The starting design was a 125-residue nanobody directed at a bacterial NADPH-dependent 7-cyano-7-deazaguanine reductase. Both chains are numbered sequentially, without an antibody numbering scheme.

Target: MAALTPSKTIESFPNPHPDNTYTIQFSTQEFTTLCPLTGQPDFASIHVEYCPGEKCLESKSIKQFLWSFRDEGNFHEDVTNLILNEMVRACQPKWMVVTGHFNARGGIDFIIKARHDAK

Starting nanobody: QVQLQESGGGLVQAGGSLRLSCAASGHTDSIYVMGWFRQAPGKEREFVGAILWSDGSTSYADSVKDRFTISRDNAKNTVYLEMNNLKPEDTAVYYCAALARIPRYPRYRTYLMYWGQGTQVTVSS

Modelled complex:
Amino acid sequence: MAALTPSKTIESFPNPHPDNTYTIQFSTQEFTTLCPLTGQPDFASIHVEYCPGEKCLESKSIKQFLWSFRDEGNFHEDVTNLILNEMVRACQPKWMVVTGHFNARGGIDFIIKARHDAK
Amino acid sequence: QVQLQESGGGLVQAGGSLRLSCAASGHTDSIYVMGWFRQAPGKEREFVGAILWSDGSTSYADSVKDRFTISRDNAKNTVYLEMNNLKPEDTAVYYCAALARIPRYPRYRTYLMYWGQGTQVTVSS
């Protein structure tokens, strides 16, 4: 059995088409983190869209990174922005948008959209 | 790191009361919230209640609301669970838990979960 090992390290690789302008999207419906007020699980969908510069995010490390939050407490706004900033640090995209859709306890859905644009 | 030690479990008759304690040690300045979970044999671990360290606000599972009270002593880094009007369905191992700040991401409020060893509460009918 090969289990997914969580990791805070995000890997990247050289963009194979640096002269083209294109976008990459990925998502998961299985994101989980803990409510920072109670320790109970919060469930979410995470969607990422970016325009690569010199580097692209490596897909296995993205999965390991997103899995790494399930035993940690996070506010929705913080973890969405944390994911954005760590992925930006790893690949320095022309732009990136991270969207978190959280099904919080109590029936309120939150959608947090965070954006980075290169200077 | 944070270490948690529960105490106060035992055998009690239905309708009775019991007080659990959980003492935190180690990097206790980083504690954000402490609370209690419980696990009965053959069941999943379930939330009981929690107390926010900064202002003392509390939350409880519906099944224990109005019967259980969480309080704290910040000077001793200790949280208490006062259980009143106990029922046989309250029989479980009770676990203390804490969420404490992770220094890896100082700009973000992220927390690591710590668990105690658990203490048995048995409510006889």

The nanobody sat over two loop segments and a helical face. Its Y32 and V33 in CDR1, framework F37 and F47, and L99 and M113 in CDR3 surrounded the target's L34–Q40 stretch. Elsewhere in CDR3, Y111 bridged the target's P36 and F75, while Y105, Y108 and R109 lay against the helical residues between D78 and E86. All structures and binding effects here were computed, and would need confirming by experiment. Each variant carried two nanobody edits and was compared with the parent, the best design up to that point.

The first variant combined Y108P and T110L in CDR3, and predicted affinity was far lower. Y108 had rested on the target's D78, N81 and L82 and hydrogen-bonded to N85, while T110 had touched N74. The variant had no reliable placement, leaving no new contacts to read. Proline restricts the backbone and leucine adds greasy bulk, so either could have disturbed the loop.

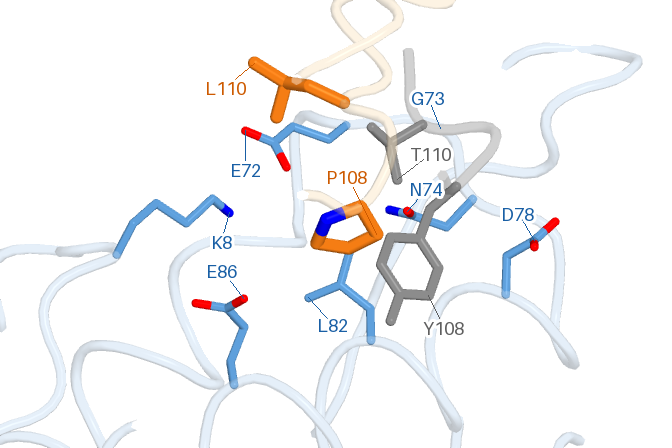
Y108P and T110L overlaid on the parent's pose near target N74, D78 and L82, with old side chains gray, new ones orange and target residues blue. Each close-up shows one of several predicted models, with close polar atoms joined by dashes; the text follows the consensus of the predictions, so the two can differ.

L52I in CDR2 with Y111F in CDR3 gave a predicted gain. L52 had only grazed the target's L37, whereas I52 packed against it. F111 retained the tyrosine's contacts with target P36, G73 and F75, including the backbone hydrogen bond to G73, so the hydroxyl appeared dispensable. Closer nonpolar packing may explain the gain, although neither edit was isolated. Both were carried forward.

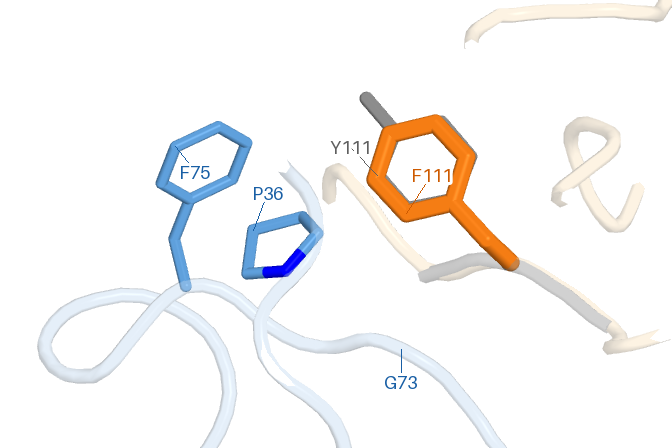
Y111F beside target P36, G73 and F75.

For Y32V with F111L, the predicted effect was strongly negative. Both rings had contacted the target's P36 and F75, and Y32 had also covered L37. No dependable pose emerged. Smaller branched side chains stay hydrophobic but probably could not replace two flat faces against proline and phenylalanine.

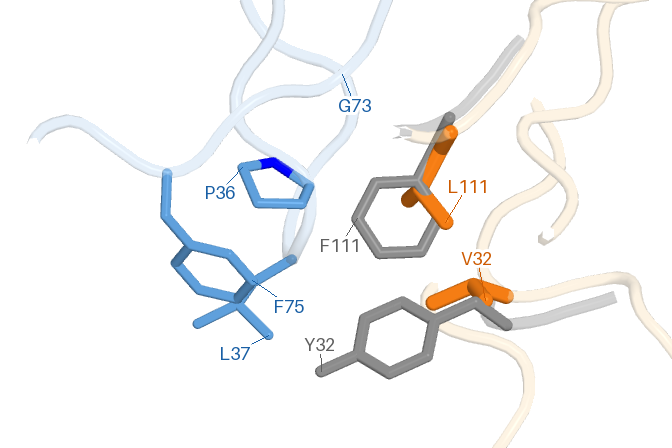
Y32V and F111L with target P36, L37, G73 and F75.

Next came A50G and I52L in CDR2, a large predicted loss. A50 had lightly touched the target's L37 and T38, and I52 had packed on L37; the variant's position was uncertain. Because the starting design had accommodated L52, suspicion fell on the flexibility of glycine, or on the combination.

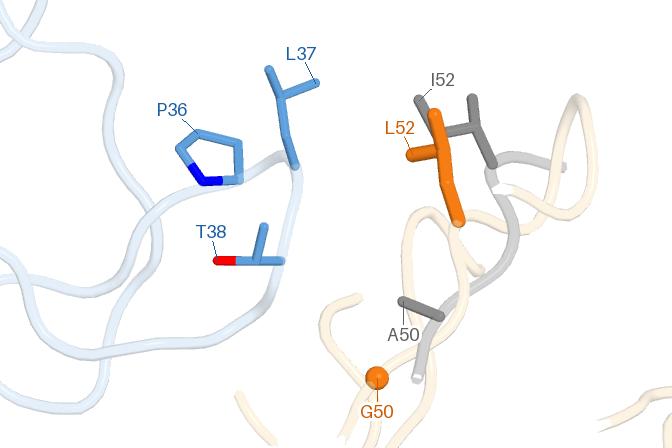
A50G and I52L near target P36, L37 and T38.

Y105G with R109A lowered predicted affinity sharply. Y105 had spanned the target's K8, L82 and E86. In this parent, R109 packed on target F75 and D78 and formed a salt bridge with D78. Truncating both removed a broad ring and a complementary charge, which may be why no convincing complex was found.

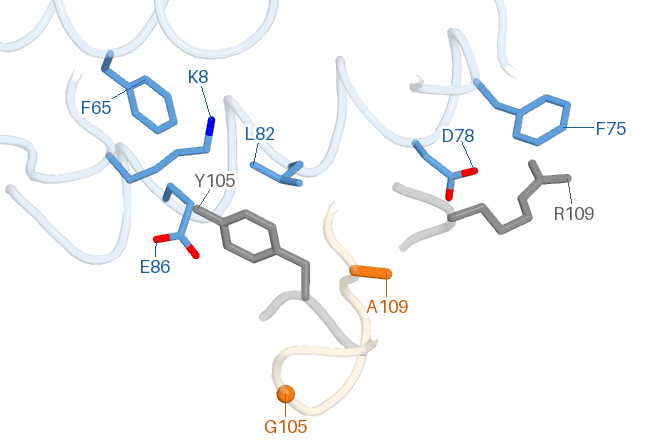
Y105G and R109A overlaid on the parent's pose near target K8, F75, D78, L82 and E86.

The pairing of Y108L and R109G also brought a large predicted loss, with no trustworthy pose. Leucine could not reproduce the tyrosine's hydrogen bond to the target's N85, and glycine offered no charge for D78. Two unfavorable variants now shared the removal of R109, which implicated it without proving it responsible.

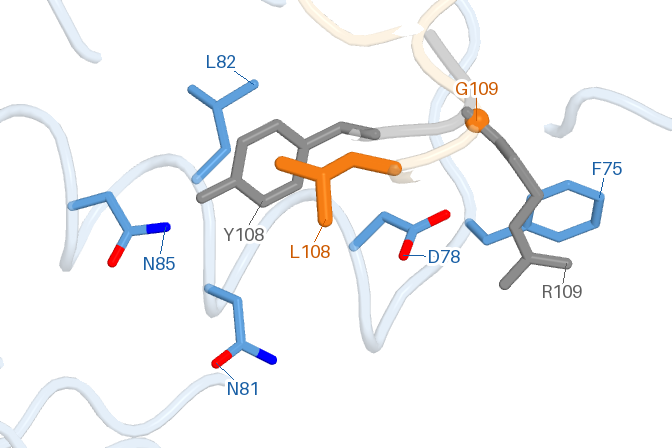
Y108L and R109G beside target F75, D78, N81, L82 and N85.

With Y32N and Y105N, predicted affinity was much lower. One ring had covered the target's P36, L37 and F75, and the other had reached L82 and its charged neighbors. The new complex was too uncertain to interpret, but short, polar asparagine was presumably a poor cover for these hydrophobic surfaces.

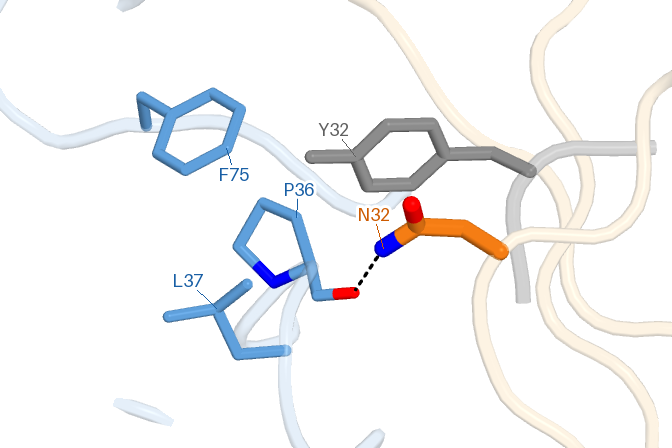
Y32N facing target P36, L37 and F75.

Y108I and F111M together had a strongly negative predicted effect. They removed one ring from the target's D78–N85 helical face and another from P36 and F75, and the nanobody found no clear position. Both replacements were nonpolar, suggesting that hydrophobicity alone was insufficient for at least one site.

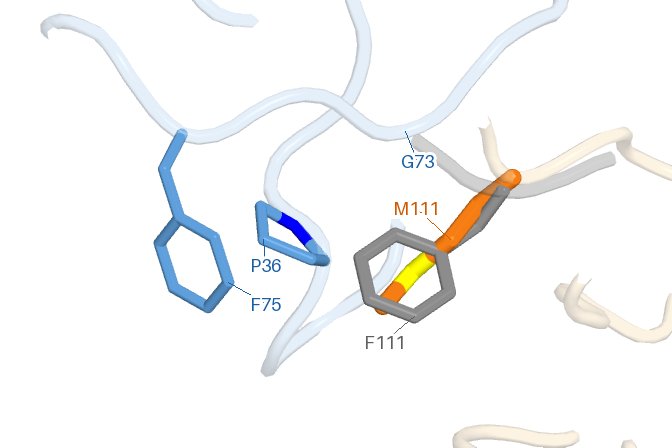
F111M next to target P36, G73 and F75.

S59A in CDR2 and R107Y in CDR3 produced a large predicted loss. The original residues had merely brushed the target, S59 at T38 and R107 at D78, and the variant gave no reliable pose. Such slight contacts did not explain the result.

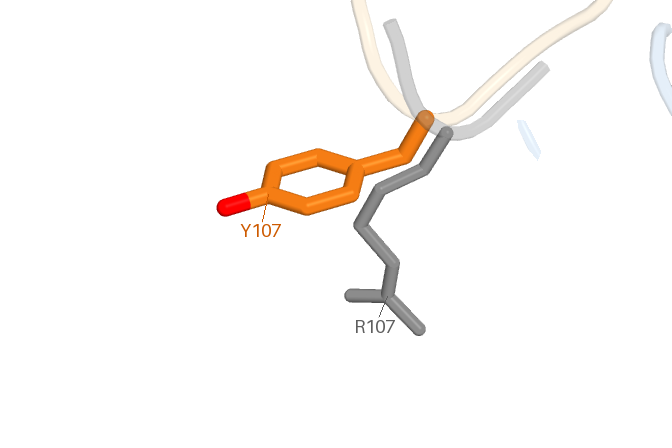
R107Y, with no target residue close enough to be drawn.

Predicted affinity fell steeply for F111L with M113Y. F111 had joined the target's P36 and F75, while flexible M113 had fitted against L34 and G39. No secure placement remained. A rigid tyrosine might have crowded the methionine's site, but F111L had already appeared in another large loss.

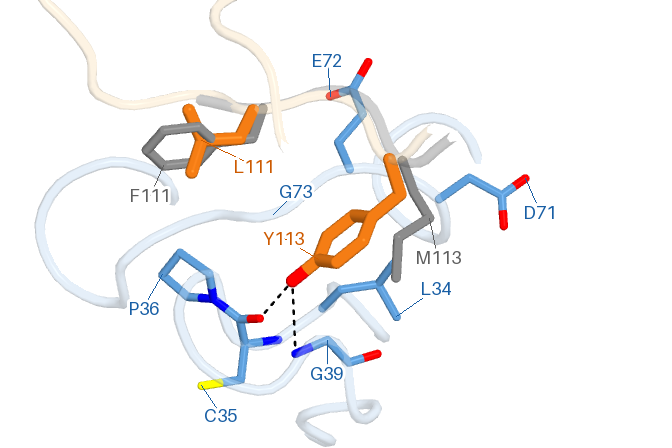
F111L and M113Y near target L34, P36, G39 and G73.

V33R with F111Y was a large predicted loss. Like the valine, R33 packed on the target's L37, and it added hydrogen bonds to the backbone of P36 and L37. Y111 preserved the ring's contacts, but the nanobody's Y32 lost its packing on target L37 and F75. Since Y111 had been tolerated at the start, the long arginine may have displaced its neighbor. New hydrogen bonds need not repay lost packing.

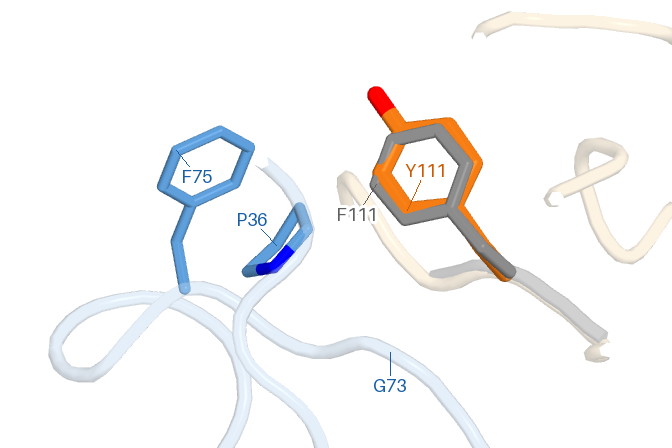
F111Y against target P36, G73 and F75.

When V33I was combined with Y105I, the predicted effect was strongly negative. V33 had touched the target's L37, and Y105 had spanned K8, L82 and E86; the new pose was unreliable. Isoleucine added bulk at the first site and shortened the reach at the second, and either could have mattered.

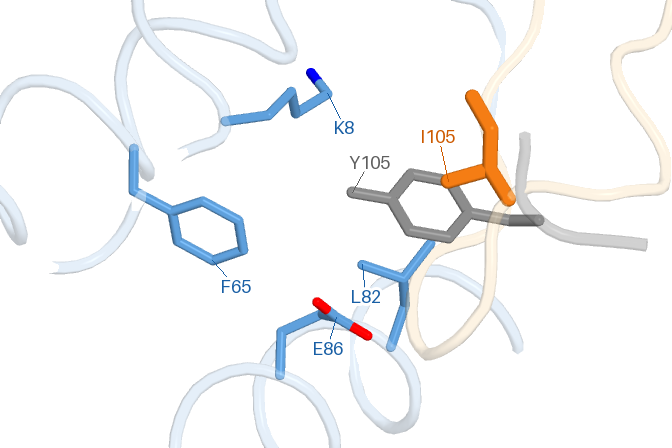
Y105I overlaid on the parent's pose near target K8, F65, L82 and E86.

Y32F and V33N in CDR1 raised predicted affinity. F32 kept the packing on the target's P36, L37 and F75. N33 exchanged valine's contact with L37 for hydrogen bonds to the backbone of P36 and L37. The compact amide apparently satisfied that backbone without dislodging the neighboring ring. Although the nanobody's R109 lost its packing on target D78, the pair became the new parent.

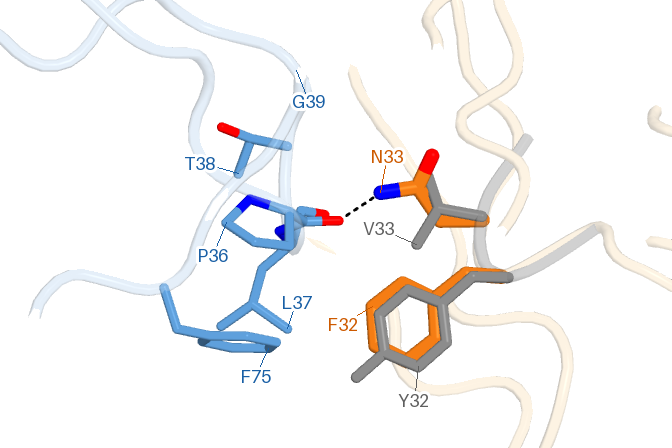
Y32F and V33N along target P36–G39 and F75.

Y108A with L112K left predicted affinity essentially unchanged. A108 still touched the target's D78 and L82, but lost N81 and the hydrogen bond to N85. K112 made no lasting contact where leucine had packed on target E72. Meanwhile the nanobody's R109 gained a backbone hydrogen bond to D78, possibly compensating, and Y105 lost touch with target K8. The ring at 108 was thus dispensable in this setting, so earlier losses could not simply be blamed on its absence. The parent was retained.

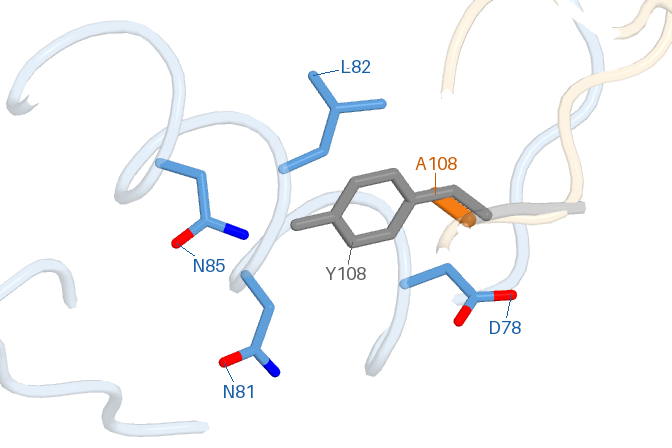
Y108A facing target D78, N81, L82 and N85.

For I102N and T110S in CDR3, the predicted effect was positive. In this parent I102 had no stable contact, and N102 only skimmed the target's E72. T110 had grazed target G73, N74 and L82, whereas S110 hydrogen-bonded to N74. The nanobody's R109 gained a salt bridge to target E77 and hydrogen bonds involving backbone with F75 and D78, while framework F37 lost contact with target Q40. The smaller serine may have let the loop settle closer, though credit belonged to the pair. Both edits were kept.

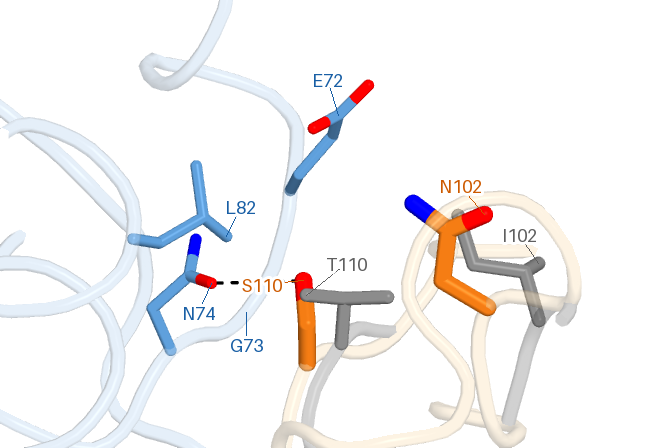
I102N and T110S near target E72, G73, N74 and L82.

Y108R with F111L gave much lower predicted affinity. R108 left the target's N81 and N85 and formed a salt bridge with E86, but this placed it near the like-charged K8. The nanobody's R104 and Y105 both lost target K8, and Y105 also lost L82, although S110 gained contact with E72. L111 kept target P36 and G73 but no longer reached F75. Repulsion and lost packing probably outweighed the new ion pair.

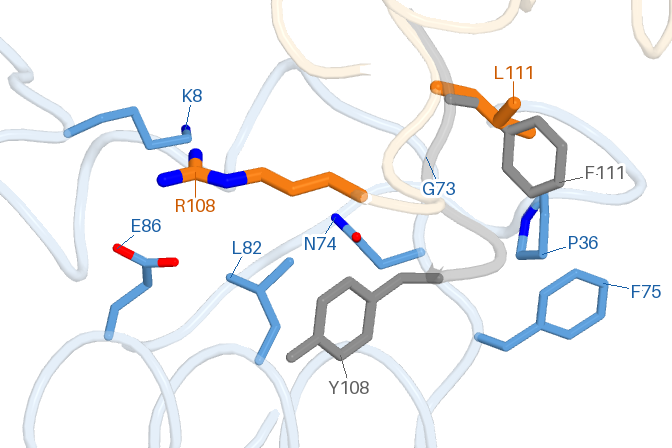
Y108R and F111L among target K8, P36, F75, L82 and E86.

D29S with N33R in CDR1 resulted in a large predicted loss. Neither residue at 29 had a steady target contact. R33 packed on the target's L37 and bonded to the backbone of P36, but lost asparagine's hydrogen bond to L37. Arginine at 33 had now accompanied two losses, suggesting a poor fit, although an indirect effect of D29S remained possible.

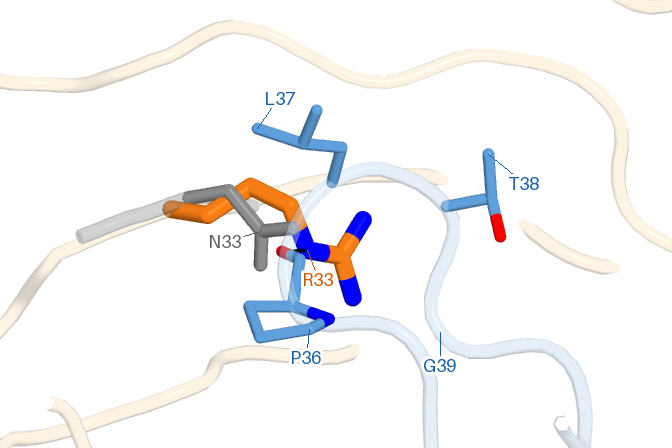
N33R beside target P36, L37, T38 and G39.

The best design overall carried Y32F, V33N, L52I, I102N, T110S and Y111F. Its predicted affinity was far higher than the starting design's, and its interface was modelled with confidence.

Final nanobody: QVQLQESGGGLVQAGGSLRLSCAASGHTDSIFNMGWFRQAPGKEREFVGAIIWSDGSTSYADSVKDRFTISRDNAKNTVYLEMNNLKPEDTAVYYCAALARNPRYPRYRSFLMYWGQGTQVTVSS

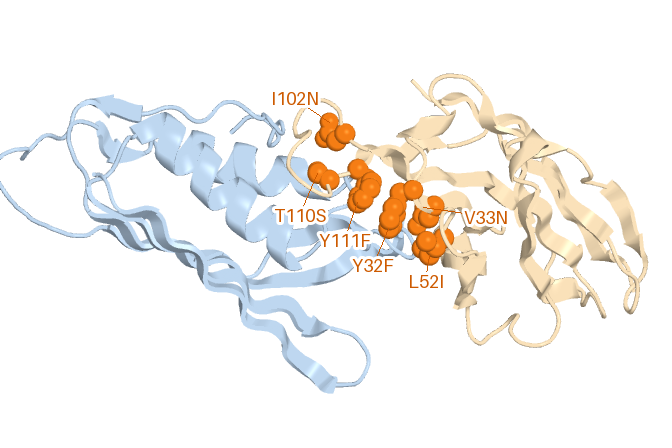
The final complex, with the target pale blue, the nanobody pale orange and side chains that differ from the start as orange spheres.

Because edits came in pairs, preferences at single positions remained inferences. The predictions favored aromatic rings at nanobody positions 32 and 111 against the target's P36 and F75, with phenylalanine sufficient at both. Around target L37, they favored a compact hydrogen-bonding side chain at 33 and isoleucine at 52, with framework F37 and F47 and CDR3 M113 covering the adjoining stretch. In CDR3 they also favored tyrosine at 105 across target K8, L82 and E86, arginine at 109 for the acidic E77 and D78, and a small hydroxyl at 110 for N74. Position 108 could accept alanine in one setting. The changes to avoid, on these predictions, were removing the rings at 32, 105 or 111, truncating R109, and placing arginine at 33 or at 108, where it approached the target's K8.